# Nanobody variants against a Sphingomonadales acylphosphatase

Target, acylphosphatase from Sphingomonadales: MARRSRPGGPTARHLIIHGRVQGVFFRDWTVDTAASLGVSGWVRNLPDGTVEAHLEGELHNVDRMIAALHDGPPRAQVERIEQRDIAAERLSGFKRC

Starting nanobody, numbered sequentially along its chain: QWQLVESGGGLVQAGGSLRLSCTASGFTVSTGSIGWYRQTAGNEREWVAFITKDGKIIYADSVEGRFTISRDNAKNTVYLQMNSLKPEDTAVYYCAALVRRPGTRAAVFYWGQGTPVTVSS

The two are predicted to dock like this:
Amino acid sequence: MARRSRPGGPTARHLIIHGRVQGVFFRDWTVDTAASLGVSGWVRNLPDGTVEAHLEGELHNVDRMIAALHDGPPRAQVERIEQRDIAAERLSGFKRC
Amino acid sequence: QWQLVESGGGLVQAGGSLRLSCTASGFTVSTGSIGWYRQTAGNEREWVAFITKDGKIIYADSVEGRFTISRDNAKNTVYLQMNSLKPEDTAVYYCAALVRRPGTRAAVFYWGQGTPVTVSS
């Protein structure tokens, strides 16, 4: 199903990122890249080896951030990103947890 | 100096096909994500298709099965083959590359100038 953009308001998405994504500076890269793309939220490692993220902002910025996350930092190998729409929490900034 | 130049846009009837090209200079297309975005009047740019640094190809749901992205590393060029075009595909199509900003680990997008595509009913 196509992901319909919503005019105006902030978009929020919850992600689970699979692949070689821990131990490769993924969280620091995500903080820096989210800042450059105007996206708020957070990122953390999970015990099962995945990376969890919350992205929040204008729809086009969030979409660009997700596209960037499919690349990740140079040593990362992102295999799959699970995503779902969530309610915006009106977060400011992007932090590593 | 880094540059992305698109070509291949034009006017086509619904059901028709076009092939877009994007040639990079100043950097190598295989070092990061590169692909296509499009912008309709009054809207922001939306992604269409891209190839990740690891060679994985990802399409937007609205174009999967109709569009094919490919890369020719020898020509430093990325292509978008657009088949079964619909009026909803009318947009300016932009090539975009995700590159590392020098001196940081952050990534930014570099954009081409765009090539207009019009699909008539």
């Amino acid at each position: 199903m196509a992901r319909r953009s919503r005019p105006g308001g902030p978009t929020a998405r919850h992600l689970i990122i699979h692949g070689r994504v821990q131990g490769v500076f993924f969280r620091d890269w995500t903080v820096d890249t989210a800042a450059s793309l105007g996206v708020s939220g957070w990122v953390r490692n999970l015990p099962d080896g995945t990376v969890e993220a919350h992205l929040e902002g204008e729809l086009h910025n969030v979409d660009r951030m997700i596209a960037a996350l499919h690349d990740g930092p140079p040593r990362a190998q992102v295999e799959r990103i699970e995503q779902r729409d969530i309610a915006a929490e009106r977060l400011s900034g992007f932090k590593r947890c | 100096q880094w540059q992305l130049v698109e070509s291949g846009g034009g006017l086509v009837q619904a059901g028709g096909s076009l092939r877009l090209s994007c040639t990079a200079s100043g950097f190598t297309v295989s070092t990061g994500s590169i692909g296509w975005y499009r912008q309709t009047a009054g809207n922001e740019r939306e992604w269409v298709a891209f190839i990740t640094k690891d060679g994985k190809i990802i399409y937007a749901d609205s174009v999967e099965g109709r569009f094919t992205i490919s890369r020719d590393n020898a020509k430093n060029t990325v292509y978008l083959q657009m088949n079964s075009l619909k009026p909803e595909d009318t947009a300016v199509y932009y090539c975009a590359a995700l590159v590392r900003r020098p001196g940081t680990r952050a990534a930014v997008f570099y954009w081409g100038q765009g090539t207009p595509v019009t699909v008539s009913s």

All structures were predicted and all binding outcomes inferred from them; nothing was measured.

## The CDR loops and the target helices

Step 1. Changing the binder from I to T at position 58 pushed predicted binding sharply downward. In CDR2, I58 had rested against target H70, and the variant could not be placed reliably. The smaller, polar threonine probably covered that ring less well.

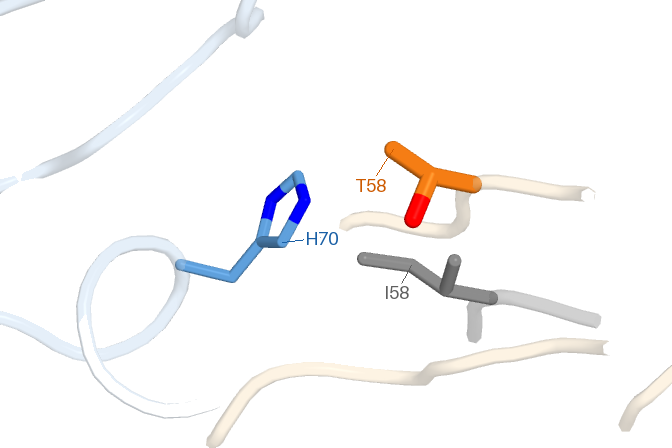
I to T at position 58 beside target H70, with the old side chain gray, the new one orange and the target blue. Here and below, any dashes link polar atoms that lie close in one sampled model; the text follows the consensus of the predictions, so the two can differ.

Step 2. With G to L at position 32 and A to F at position 107, the binder was predicted to bind worse. G32 in CDR1 had grazed target D71, while the backbone of A107 in CDR3 had hydrogen-bonded to target T33 and S36. No dependable pose emerged, and either larger side chain may have crowded the interface.

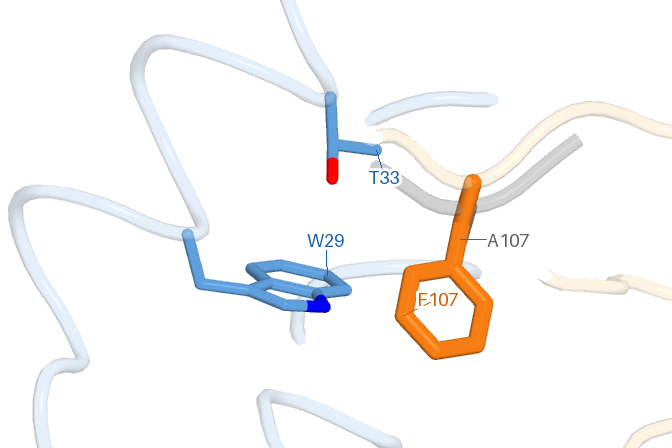
A to F at position 107, with target W29 and T33.

Step 3. Once I to L at position 58 and V to R at position 99 were introduced, the modelled interaction strengthened. L58 still lay against target H70, and position 99 in CDR3 had no stable target contact before or after. Binder Y37 gained packing on target R64 and binder A107 on target W29, while binder F50 left target A67 and H70. Neither change could be credited alone, and both entered the parent sequence, the best design so far.

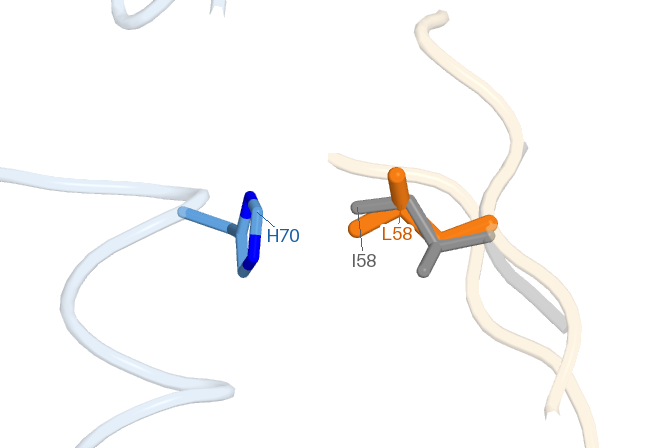
I to L at position 58, with target H70.

Step 4. For this binder, S to F at position 33 with A to D at position 107 greatly hindered predicted binding. S33 had hydrogen-bonded to target D71, and A107 had met target W29 and T33. The variant's placement was uncertain, but losing the serine hydroxyl or burying a charge near the tryptophan could each have been costly.

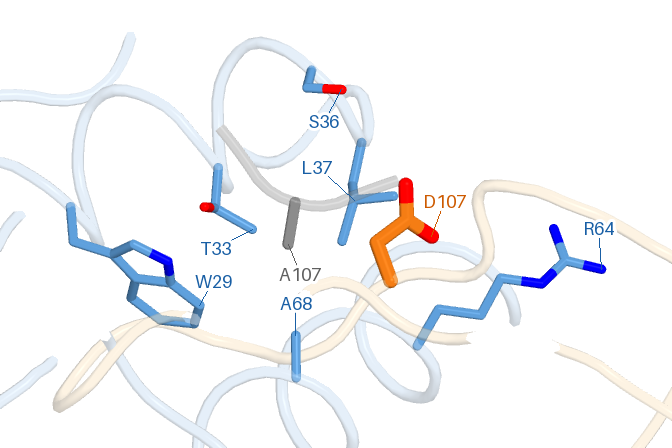
A to D at position 107, overlaid on the parent's pose among target W29, T33, S36 and L37.

## CDR3 at target D32 and CDR2 at target D71

Step 5. R to Y at position 105 was annotated as probably giving a worse binder. Tyrosine kept the arginine's packing on target D28, W29 and D32, but a backbone hydrogen bond replaced the salt bridge to D32. This suggested that a large side chain on this acidic patch benefited from a positive charge.

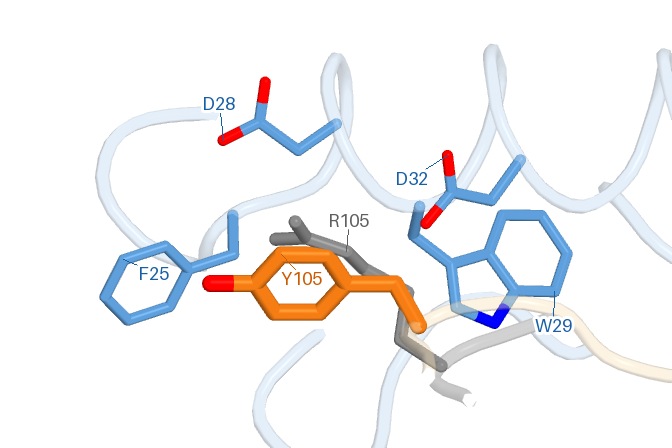
R to Y at position 105, with target F25, D28, W29 and D32.

Step 6. For K to L at position 53 with R to L at position 105, predicted affinity was flagged far down. K53 had hydrogen-bonded to the backbone of target D71 and A76, and R105 had paired with target D32. Leucine side chains can do neither, which may explain why no convincing complex formed.

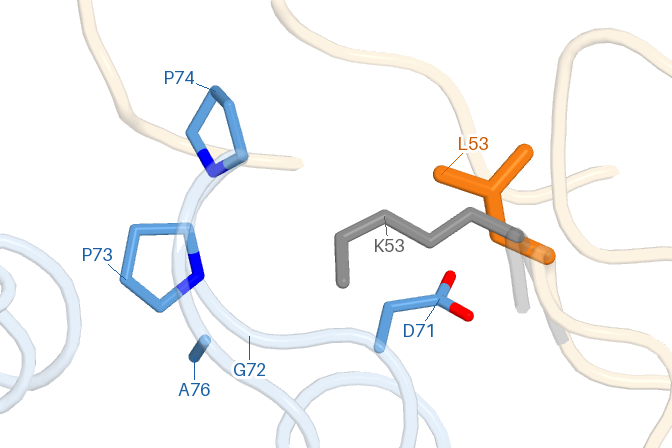
K to L at position 53, with target D71, G72, P73, P74 and A76.

Step 7. Together, T to H at position 52 and F to Y at position 109 pushed computed binding downward. H52 kept target H70, reached A67 and hydrogen-bonded to D71. Y109 kept target L37 and R64 and added a bond to the R64 backbone. Binder K53 gained a bond to the backbone of target P74, while binder L98 lost its packing on target D71. The contacts, mostly gains, did not explain the decline.

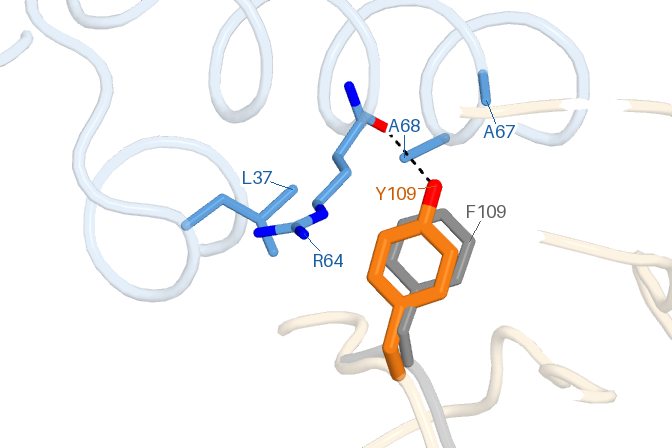
F to Y at position 109, with target L37, R64, A67 and A68.

Step 8. With R to S at position 105, the binder was expected to bind far worse. Serine only brushed target W29 and D32, giving up both the packing and the salt bridge. Renewed contact between binder F50 and target A67 apparently could not compensate.

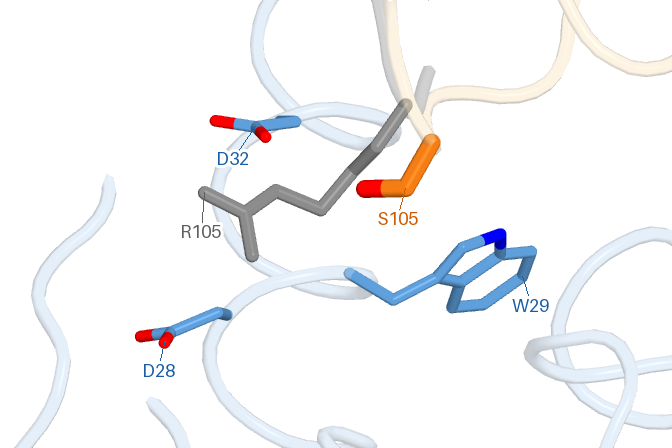
R to S at position 105, with target D28, W29 and D32.

Step 9. Once T to Y at position 52, A to R at position 106 and A to L at position 107 were introduced, the modelled interaction weakened greatly. The original small residues had sat against target H70, D32 and W29, respectively. The variant had no reliable pose, perhaps because of the added bulk, though no single change could be blamed.

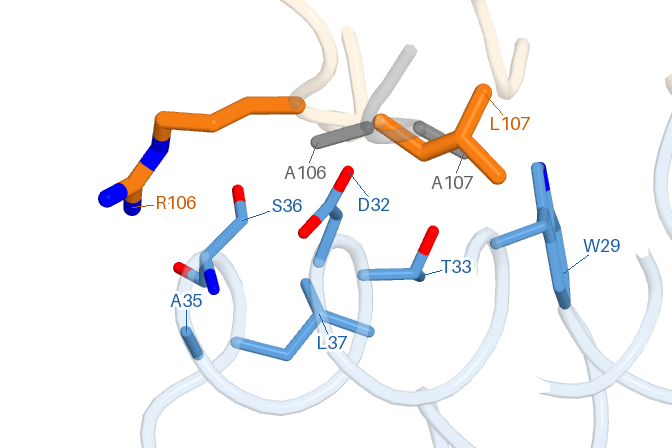
A to L at position 107 and A to R at position 106, overlaid on the parent's pose near target W29, D32, T33 and S36.

## The interface rim and the binder core

Step 10. R to H at position 101 hindered predicted binding. R101 had only skimmed target S36, H101 made no lasting contact, and binder F50 regained target A67. These small shifts left the loss unexplained.

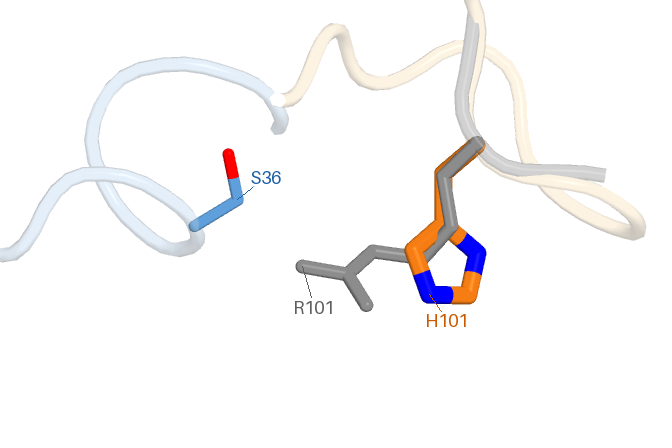
R to H at position 101, with target S36.

Step 11. K to Y at position 53, D to A at position 54 and A to Y at position 106 were predicted to make a much worse binder. K53 had bonded to the target backbone at D71 and A76, D54 had lightly touched target A76 through V78, and A106 had packed against target D32. With no trustworthy pose, lost lysine bonds and aromatic crowding remained possible causes.

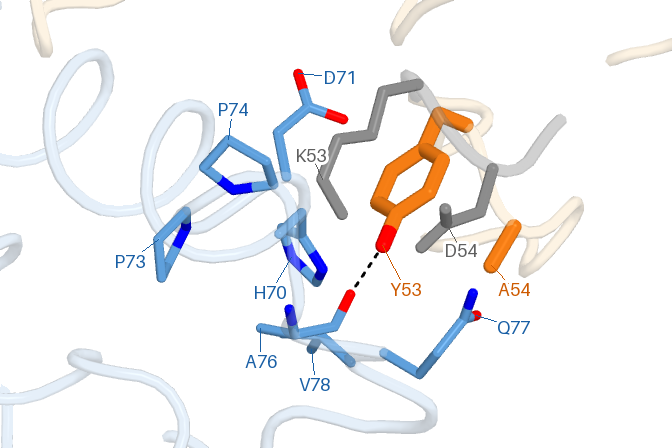
K to Y at position 53 and D to A at position 54, with target D71, P74, A76, Q77 and V78.

Step 12. For R to L at position 105 alone, computed affinity was flagged down. L105 made a backbone hydrogen bond to target W29 but lacked the arginine's packing and salt bridge. The drop was smaller than in step 6, implying that the leucine at position 53 had done additional harm there.

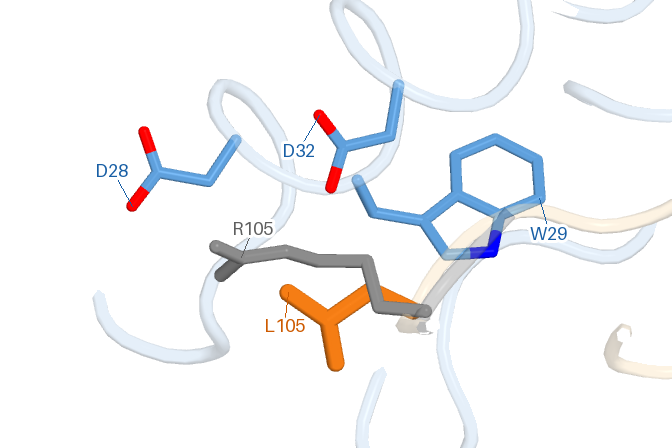
R to L at position 105, with target D28, W29 and D32.

Step 13. I to M at position 34 pushed predicted binding upward. Neither residue held a contact with the target, but binder F50 regained target A67 and binder Y37 left target R64. This CDR1 position usually faces a nanobody's core, so the effect was plausibly indirect. M34 joined the parent sequence.

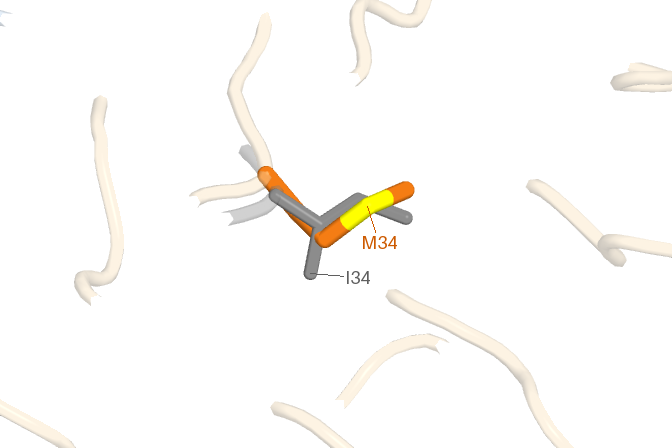
I to M at position 34, with no target residue near enough to draw.

## The binder loops at the acidic patches

Step 14. With R to N at position 105 and A to D at position 107, the binder was predicted to bind far worse. R105 had paired with target D32, and A107 had nestled against target W29 while its backbone bonded to T33 and S36. No pose was secure. Removing a positive charge and adding a negative one near target D28 and D32 may have caused repulsion.

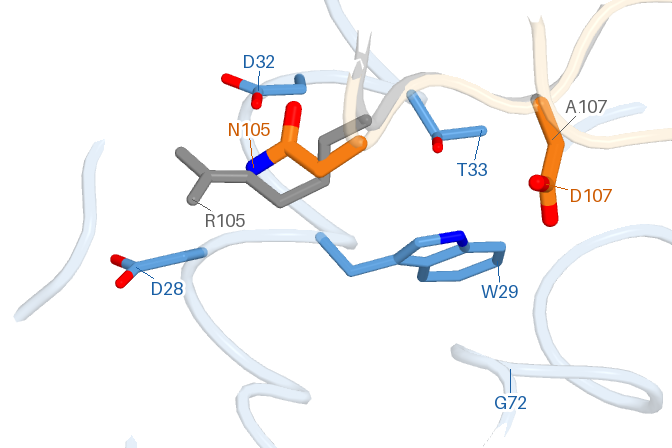
A to D at position 107 and R to N at position 105, overlaid on the parent's pose near target D28, W29, D32 and T33.

Step 15. Once K to S at position 56, T to S at position 104 and R to G at position 105 were introduced, the computed interaction weakened sharply. K56 had bonded to the backbone of target E79 and R105 had paired with target D32, whereas T104 had no regular partner. The variant could not be positioned with confidence, possibly because CDR2 and CDR3 lost anchors together.

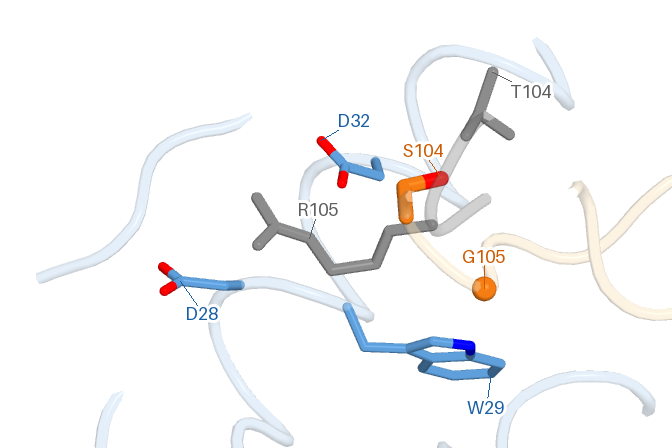
R to G at position 105 and T to S at position 104, with target D28, W29 and D32.

Step 16. For this binder, L to I at position 58 with R to G at position 105 hindered modelled binding. I58 still touched target H70, while G105 traded the arginine's contacts for a backbone bond to target W29. Binder R100 reached target G72 and P73 and binder Y37 met target H60, but binder A107 lost its packing on W29. The cost could not be divided between the two changes.

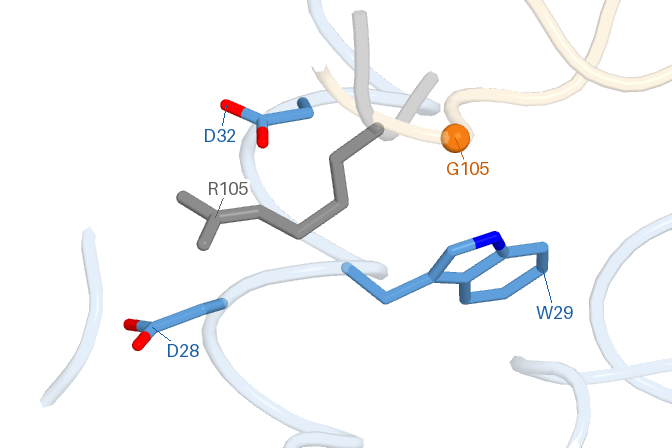
R to G at position 105, with target D28, W29 and D32.

Step 17. G to H at position 32, K to R at position 53 and R to G at position 105 were predicted to make a much better binder. H32 had no persistent target contact, and G105 again bonded through its backbone to target W29. R53 formed a salt bridge with target D71 that lysine had lacked, and bonded to the target backbone at D71, P73 and A76. Binder R100 also paired with target D71 and bonded to the G72 backbone, while binder S33 lost its backbone bond to D71 and binder A107 its packing on W29. The richer network around target D71 may have outweighed the lost bridge to D32, although no change was isolated. All three were kept.

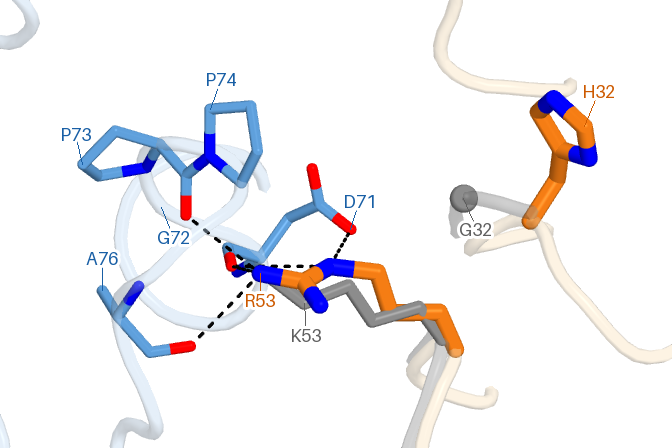
K to R at position 53 and G to H at position 32, with target D71, G72, P73, P74 and A76.

## The whole interface

The best design came from step 17 and carried H32, M34, R53, L58, R99 and G105. Its interface was modelled with confidence, and its predicted binding was far better than that of the start.

Final sequence: QWQLVESGGGLVQAGGSLRLSCTASGFTVSTHSMGWYRQTAGNEREWVAFITRDGKILYADSVEGRFTISRDNAKNTVYLQMNSLKPEDTAVYYCAALRRRPGTGAAVFYWGQGTPVTVSS

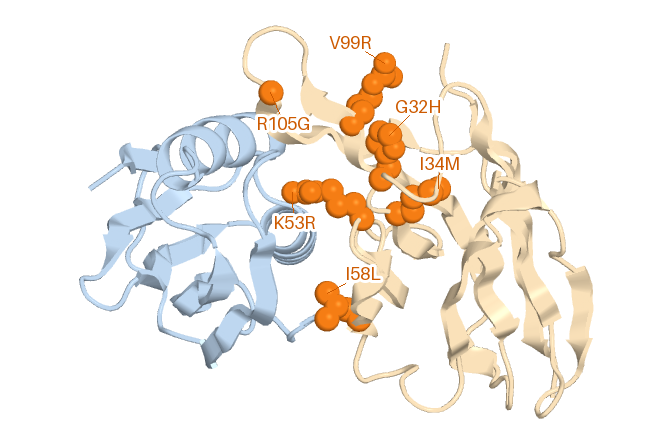
The final complex, with the target pale blue, the binder pale orange and side chains that differ from the start as orange spheres.

The predictions favored positive, hydrogen-bonding side chains around target D71 and the loop after it, supplied by binder R53 and R100 with support from the S33 hydroxyl. Binder K56 reached the backbone of target V78 and E79. Nonpolar packing complemented these bonds, with binder L58 on target H70, F50 on target A67, L98 on target A68, and F109 and W111 on target R64.

Along the target helix from W29 to S36, the predictions favored small residues at binder positions 106 and 107, although these were only changed alongside others. At position 105, arginine outranked every single replacement, and glycine came out ahead only together with H32 and R53. The predictions argued against threonine at 58, leucine at 53, and combinations that put bulk at 106 or 107 or negative charge at 107.